Mutations in a minibinder designed against a bacterial DUF3052 family protein

The target was a bacterial protein of the DUF3052 family, and the sequence used may represent one domain of it. The binding site centred on a helix rich in small side chains, with lysines along its edges and in the neighbouring loops and strand.

Target sequence: METSKSAVRGPQKRRWLSEQKLGTTERSRVAAKYAPDDYAQLLKPVPPSVVFEKKVSQRTDIVHVFSDKKSSLKAELVALRKSIKSDAVVWVSWPKKASKVQTDIIEDTVRELALPLGFVDVKVCAVSEVWSGLKLVVRKELR

Starting minibinder, 65 residues: NEDFEEFIEVYENLFEDYEDDDEMLDFLIEILFEIAEEEGWMDYLKEYLRKNDSEFARYYFRKYQ

In silico complex, binder last:
Amino acid sequence: METSKSAVRGPQKRRWLSEQKLGTTERSRVAAKYAPDDYAQLLKPVPPSVVFEKKVSQRTDIVHVFSDKKSSLKAELVALRKSIKSDAVVWVSWPKKASKVQTDIIEDTVRELALPLGFVDVKVCAVSEVWSGLKLVVRKELR
Amino acid sequence: NEDFEEFIEVYENLFEDYEDDDEMLDFLIEILFEIAEEEGWMDYLKEYLRKNDSEFARYYFRKYQ
Repeated sequence: METSKSAVRGPQKRRWLSEQKLGTTERSRVAAKYAPDDYAQLLKPVPPSVVFEKKVSQRTDIVHVFSDKKSSLKAELVALRKSIKSDAVVWVSWPKKASKVQTDIIEDTVRELALPLGFVDVKVCAVSEVWSGLKLVVRKELR
Repeated sequence: NEDFEEFIEVYENLFEDYEDDDEMLDFLIEILFEIAEEEGWMDYLKEYLRKNDSEFARYYFRKYQ
């Protein structure tokens, strides 16, 4: 019996990551860094006016960074804090413990890196069976 | 060291992302040394730079040495 092992494991009853969770709106510009190959599938349905870009810029509304190493994540967050516009959203994703992917990142690791840079965490959620996500925004006083 | 090698690949990608922004590149160099010191990678970083065989290392030596 062939079993279809699709990238959509964890099925249609659950939406791991959606435009609602990511916070996309009409014409949001999204840059994903180190995203898994099935990233676009994780976001469906996506409003047709959302724009995906390869590079982060001052026009980017949402940056979604995937990482499994604390040191790499620090470098990414430091760079983003300097380069993004003040009302941009940064999502950070790291491997869930249950995924068995080796990582030195847990939820508090992300806070430890992000809060001193002037970010605040807004919410946490599962992005997929493999990935957790934490939503970051720039602290209001620094905008 | 495998952890350093993974890190430096991420850093090289950041350098490419901001290749036209010298202020950003200089900032990234400051942060690189800060992270290497925190992680105990200074000897690895110095050897990586000494080889001078990446765009990042060439930028570093043109600018700082």

The helical face of the site included target S71, S72, K74, A75, E76, V78, A79, K82 and S83, with target K33, Y34, K55, D68 and K69 around it. The binder met this surface mainly through its first two helices. All structures and outcomes were computed, with each effect judged from a predicted interface and none measured in the laboratory. Each trial mutated the best design so far, called the reference, and was compared with it. Residues belong to the binder unless assigned to the target.

Trial 1 combined D17Y, K46I and Y59H. D17, in helix 1, formed a salt bridge with target K33, whereas K46 and Y59, in helices 3 and 4, made no consistent target contact. The result was a large predicted loss, and the variant could not be placed reliably on the target. Removing the charge opposite target K33 was a plausible cause, although the other mutations may have affected the binder's fold.

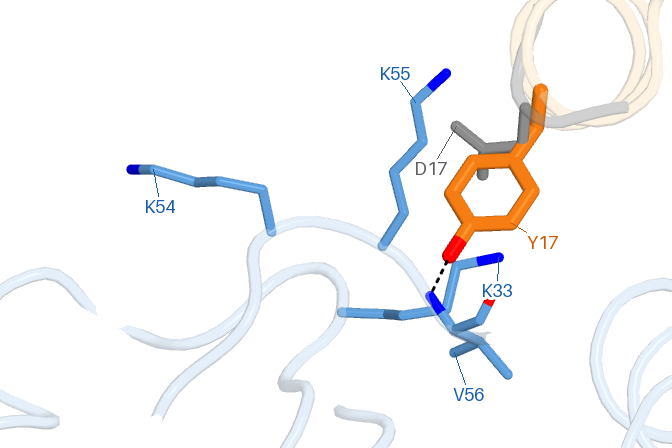
D17Y near target K33, K54, K55 and V56, with the old side chain gray, the new one orange and target residues blue. Each close-up shows one of several predicted models, with close polar atoms joined by dashes; only those that persist from model to model count as bonds in the text.

Trial 2 introduced D3E, Y11W and E38K. In helix 1, D3 grazed target K69 and Y11 rested on target A75, while E38 in helix 2 paired with target K74. Predicted binding was greatly reduced, leaving no well-defined bound arrangement. Either a lysine facing another lysine or a bulky tryptophan crowding the target helix could have been responsible.

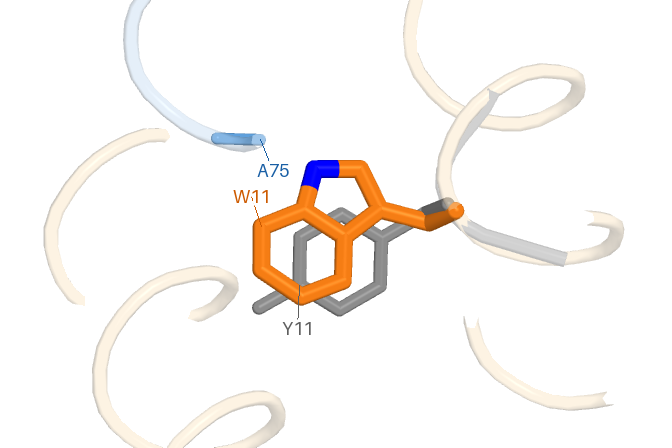
Y11W beside target A75, with the variant overlaid on the reference pose.

Trial 3 made E9R, N13H and E23D. Of the original residues, only N13 engaged the target steadily, through a hydrogen bond from helix 1 to target Y34. The modelled interface deteriorated. H13 lay against target Y34 without that bond, and Y18 gained contact with target A79. The missing hydrogen bond may have outweighed the added packing, but its effect was not isolated.

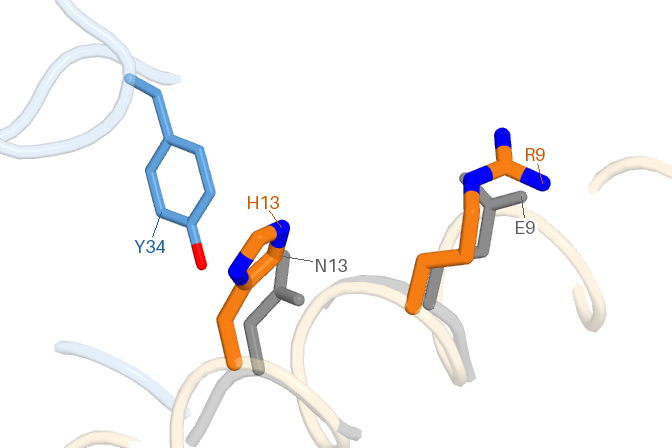
N13H and E9R, shown with target Y34.

Trial 4 tested F27Y alone, at a helix 2 position where phenylalanine lay against target V78 and K82. Predicted binding was improved, and the variant became the reference. Y27 kept both contacts, and Y18 now reached target A79. Tyrosine probably suited this position because its ring could still cover the valine while its hydroxyl offered a polar edge near the lysine and solvent.

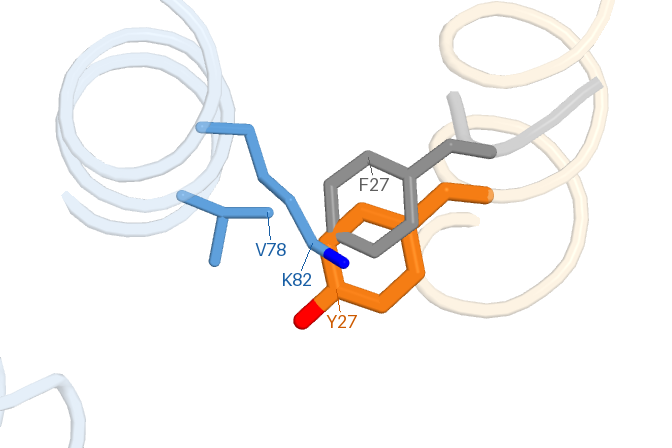
F27Y beside target V78 and K82.

Trial 5 combined D3Y, E6K and E34D. E6 formed a salt bridge with target K69, which D3 brushed, and E34 in helix 2 lightly touched target K74. Predicted affinity was much lower, and no dependable pose emerged. Removing two acids and adding a lysine near target K69 probably replaced attraction with repulsion, and the shorter acid at position 34 may have contributed.

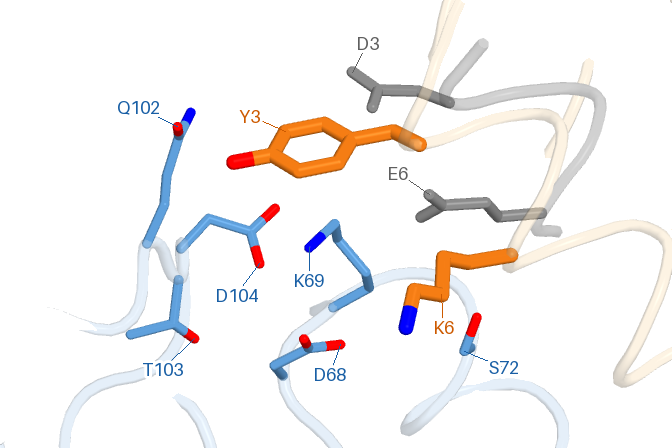
E6K and D3Y among target D68, K69, S72, Q102, T103 and D104.

Trial 6 paired the reversion Y27F with E34A. Y27 covered target V78 and K82, and E34 just reached target K74. The modelled interface deteriorated sharply. F27 retained its partners, but A34 made no steady contact, Y11 lost its hold on target A75, and Y18 lost target A79. Undoing the earlier gain probably explained part of the loss, and its size suggested that the acid near target K74 also mattered.

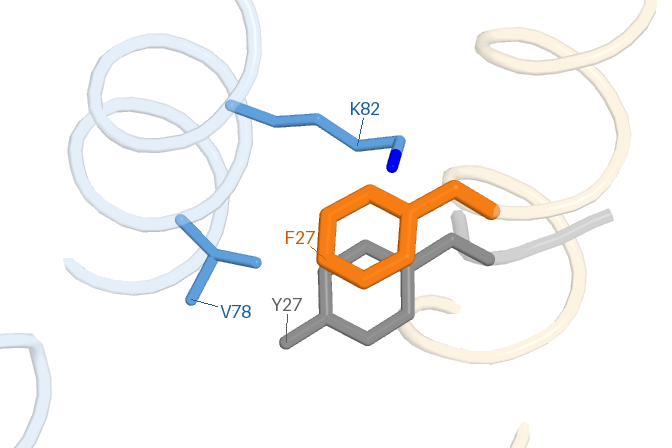
Y27F beside target V78 and K82.

Trial 7 introduced F7Y and M24E. F7, in helix 1, sat on target S71, and M24, in helix 2, spanned target A79, K82 and S83. The variant was expected to be a much weaker binder, and its position on the target was uncertain. Despite the nearby lysine, glutamate may have been costly to bury in place of methionine, though the added hydroxyl at position 7 could also have interfered.

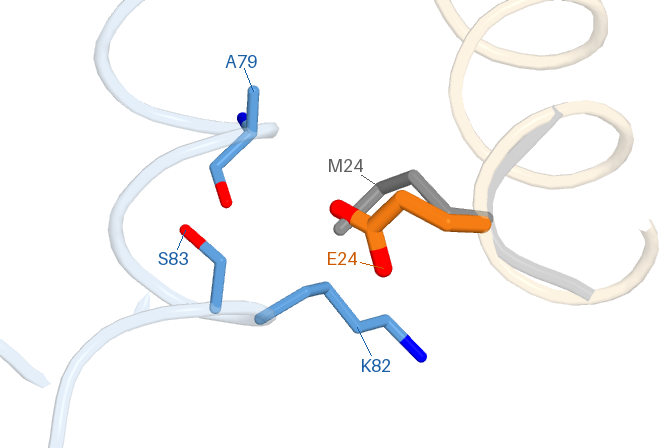
M24E near target A79, K82 and S83, with the variant overlaid on the reference pose.

Trial 8 made D3L, E16Q and I31L. D3 and E16 had glancing contacts with target K69 and K55, respectively, and I31 in helix 2 pressed against target V78. A large predicted loss followed. L3 packed against target K69, Q16 still grazed target K55, and L31 touched target A75 as well as V78. These contacts did not explain the loss. Removing two negative charges near a lysine-rich surface was one possible cause, and the altered side-chain shape at position 31 was another.

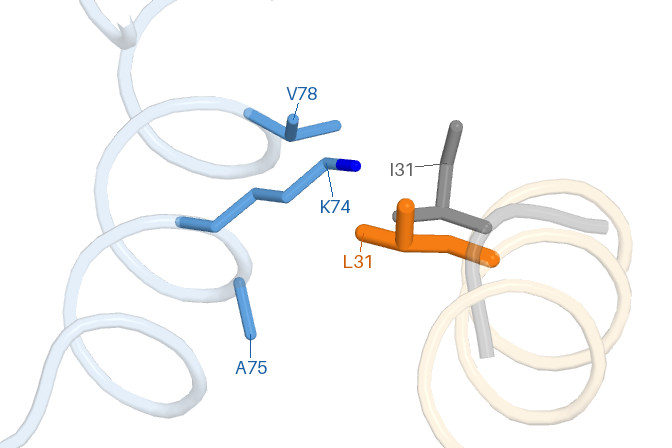
I31L beside target K74, A75 and V78.

Trial 9 tested the single mutation Y11N, replacing the ring that covered target A75. Predicted binding was reduced. N11 only skimmed that alanine and M24 lost contact with target A79, although I35 gained contact with target S71. The small polar side chain probably left unfilled some of the space that tyrosine had occupied.

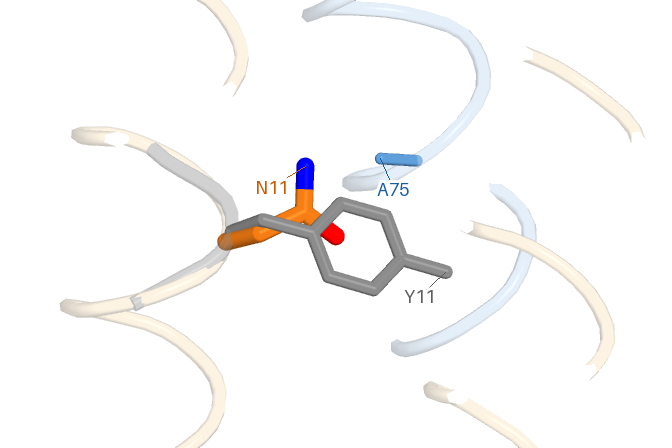
Y11N beside target A75.

Trial 10 combined L14Y, Y27R and E38S. L14, in helix 1, lay on target A75 and E76, Y27 lay on target V78 and K82, and E38 formed its salt bridge with target K74. Predicted affinity was far lower, with no trustworthy model of the complex. Each mutation had a possible cost: excess bulk at position 14, a positive charge beside target K82, and a lost charge pair at position 38.

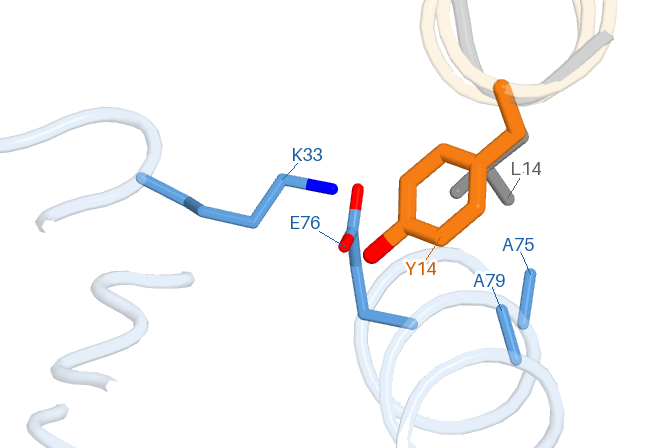
L14Y near target K33, A75, E76 and A79, with the variant overlaid on the reference pose.

Trial 11 made E38Q alone, exchanging the acid paired with target K74 for a neutral amide of similar size. This variant was expected to be a weaker binder. Q38 kept only a marginal contact with the lysine. Because the shape had hardly changed, the negative charge itself appeared to be what position 38 contributed.

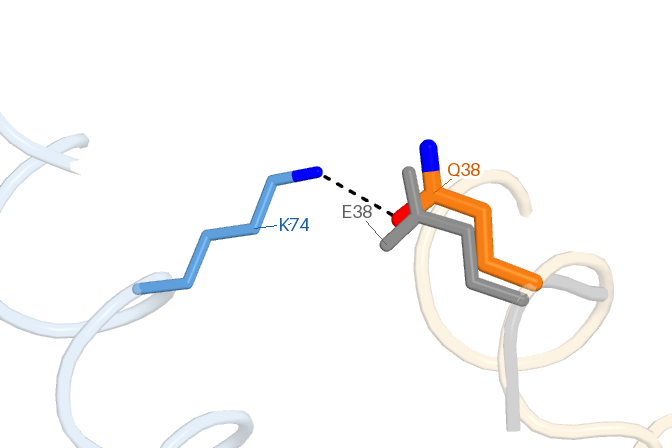
E38Q beside target K74.

Trial 12 introduced E9R in helix 1 and E55K in helix 4, where neither glutamate touched the target consistently. The pair gave a predicted gain and joined F27Y in the reference. Neither new residue made a steady target contact, so the contacts offered no explanation. The positive charges may have eased repulsion within the very acidic binder. E9R had also been present in trial 3, which made N13H or E23D the likelier source of that loss.

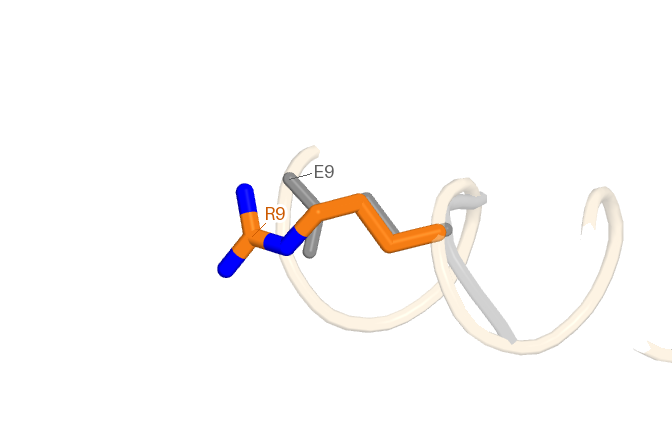
E9R, with no target residue close enough to be drawn.

Trial 13 paired F7N with I35L. Both original residues touched target S71, and I35, in helix 2, also lay against target K74 and A75. Predicted binding was severely reduced, and the binder had no reliable placement. Losing the aromatic ring, changing the branching at position 35, or both may have disrupted the nonpolar cluster around this end of the target helix.

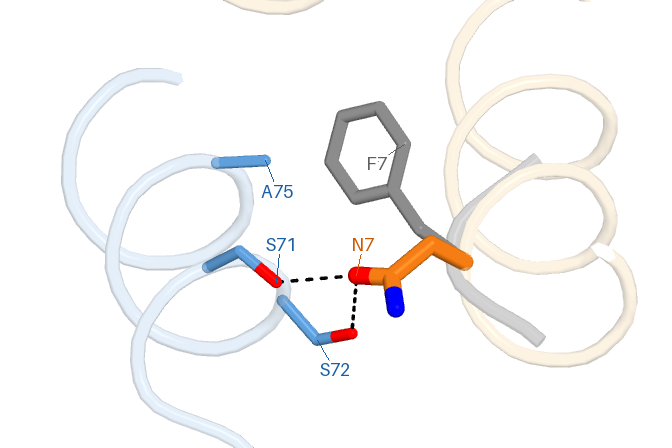
F7N near target S71, S72 and A75.

Trial 14 tested F15L, at a helix 1 position with no persistent target contact. The modelled interface deteriorated markedly. L15 likewise stayed off the target, but M24 lost its contact with target A79. The effect was presumably indirect, with the larger phenylalanine helping to hold helices 1 and 2 in the arrangement that fitted the site.

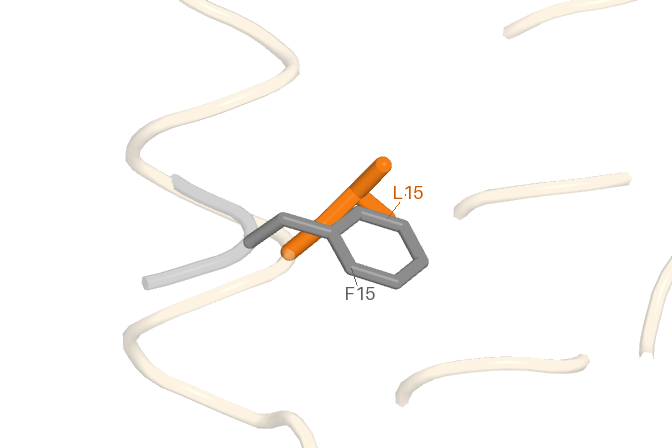
F15L, with no target residue near enough to appear.

Trial 15 combined E6K, V10A and L28Y. In this reference E6 only brushed target K69, V10 rested on target S72 and E76, and L28 in helix 2 grazed target A79. The predicted loss was large, and no clear binding mode remained. Tyrosine may have been too big for the space over target A79, while alanine offered less packing surface. As in trial 5, K6 could also have repelled target K69.

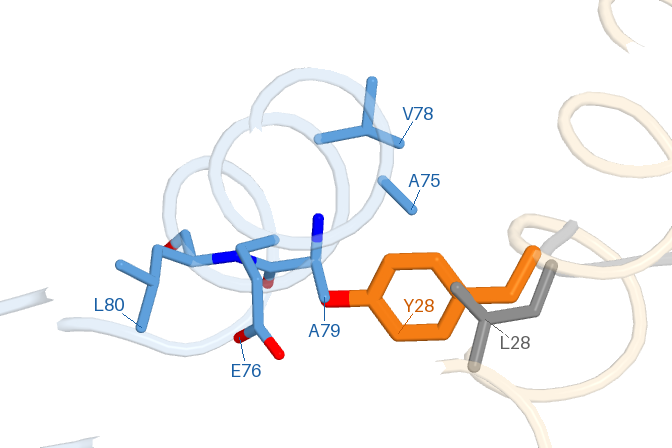
L28Y near target A75, E76, V78, A79 and L80, with the variant overlaid on the reference pose.

Trial 16 made D3E and L14Y. D3 lightly touched target K69, and L14 sat against target A75. Predicted affinity was much lower, and the complex could not be modelled with confidence. Since D3E preserved the charge at a peripheral position, crowding by Y14 seemed the likelier cause. However, both mutations had appeared in earlier large losses, and neither was tested alone.

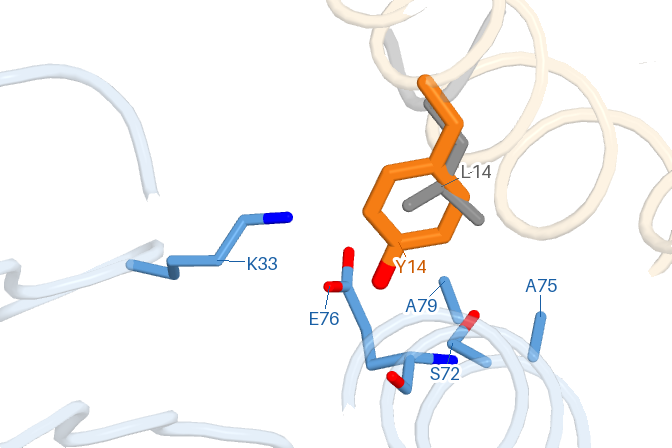
L14Y near target K33, S72, A75, E76 and A79, with the variant overlaid on the reference pose.

Trial 17 introduced Y27I, L28A and E39L, all in helix 2. Y27 covered target V78 and K82, L28 just reached target A79, and E39 lay against target S71. The variant was expected to bind far more weakly and had no convincing pose. Smaller residues at positions 27 and 28 may have hollowed out the binding face, and E39L removed another acid from the edge of a positively charged site.

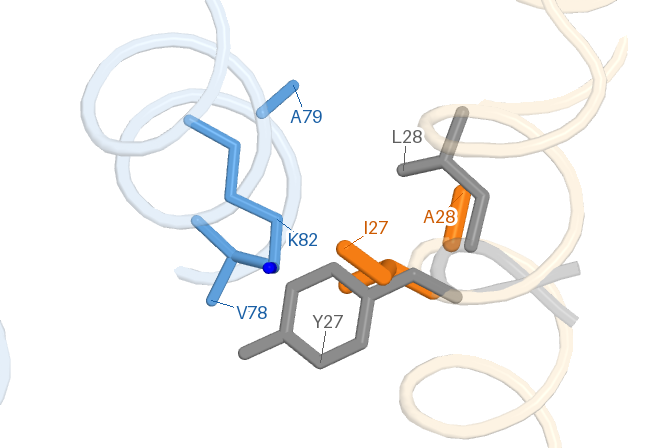
Y27I and L28A near target V78, A79 and K82, with the variant overlaid on the reference pose.

Trial 18 combined D22E and L32A in helix 2 with D43E in helix 3. None of the original residues had a steady target contact. The modelled interface improved, and all three mutations were carried into the reference. The new residues also lacked steady contacts, but D3 and E6 now packed against target K69, and V10 against target Y34. A small adjustment of the helical bundle may have brought helix 1 closer, although no single mutation could be credited.

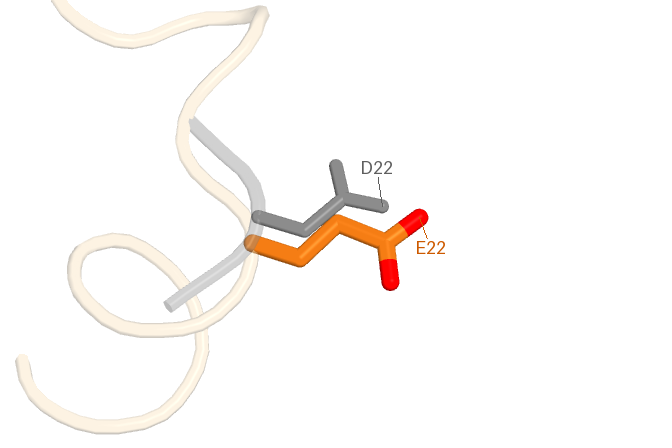
D22E, with no target residue close enough to be drawn.

Trial 19 made E6D, V10I and M24Q. E6 lay against target K69 and near the like charge of target D68, V10 touched target Y34 and E76, and M24 spanned target A79, K82 and S83. Predicted binding was greatly reduced. Even so, D6 formed a salt bridge with target K69, I10 added contact with target S72, and L28 settled against target A79. Q24 hydrogen-bonded to the backbone of that alanine and kept contact with target K82, but not S83. The contacts did not readily explain so large a loss. A polar residue may have substituted poorly for methionine, consistent with trial 7, or isoleucine may have crowded position 10.

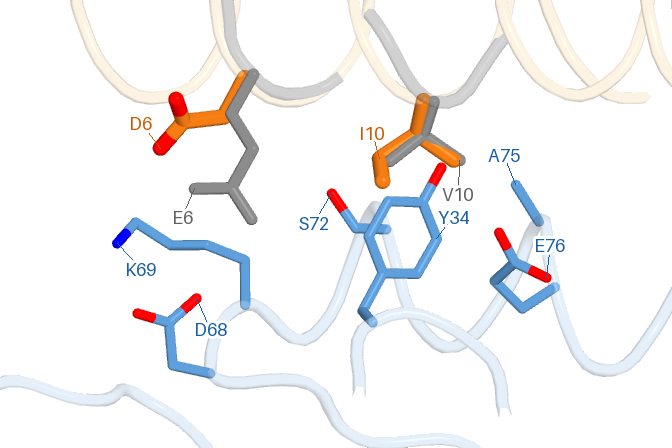
V10I and E6D among target Y34, D68, K69, S72, A75 and E76.

The best design overall came from trial 18 and carried E9R, D22E, F27Y, L32A, D43E and E55K. It was expected to be a much stronger binder than the starting design, and its interface was predicted with confidence.

Final sequence: NEDFEEFIRVYENLFEDYEDDEEMLDYLIEIAFEIAEEEGWMEYLKEYLRKNDSKFARYYFRKYQ

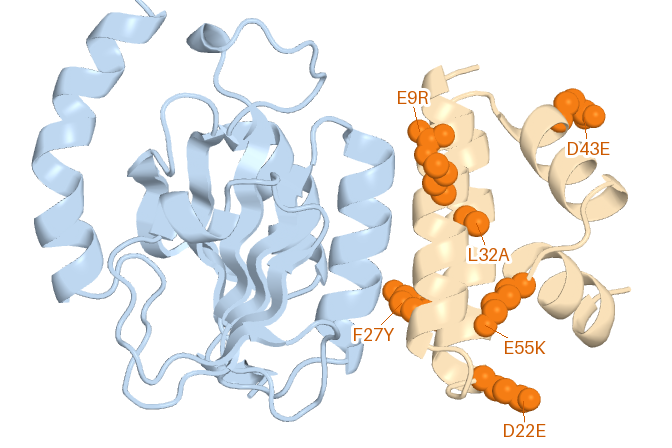
The final complex, with the target pale blue, the binder pale orange and side chains that differ from the start shown as orange spheres.

The predictions favored a closely fitted, largely nonpolar face over the target helix. F7 and I35 lay at target S71 alongside E39 and W41, while Y11, L14 and I35 covered target A75. Y27 and I31 covered target V78, and Y18 and M24 covered target A79 and S83. Single mutations supported tyrosine over phenylalanine at position 27, tyrosine over asparagine at position 11, and phenylalanine over leucine at position 15, away from direct contact. Combined mutations suggested, less firmly, keeping phenylalanine at 7, leucine at 14 and methionine at 24.

Around this face, the predictions favored acids opposite the target's lysines. D17 paired with target K33, E23 with target K82, and E34 and E38 with target K74, while D3 and E6 lay against target K69. Of these, only E38 was tested alone. Hydrogen bonds from N13 to target Y34 and from Y18 to target S83 completed the rim. The changes to avoid, judged mostly from combined mutations, were neutralizing or reversing these acids, enlarging positions 11, 14 or 28, and placing polar side chains at 7 or 24, even where the model showed new contacts.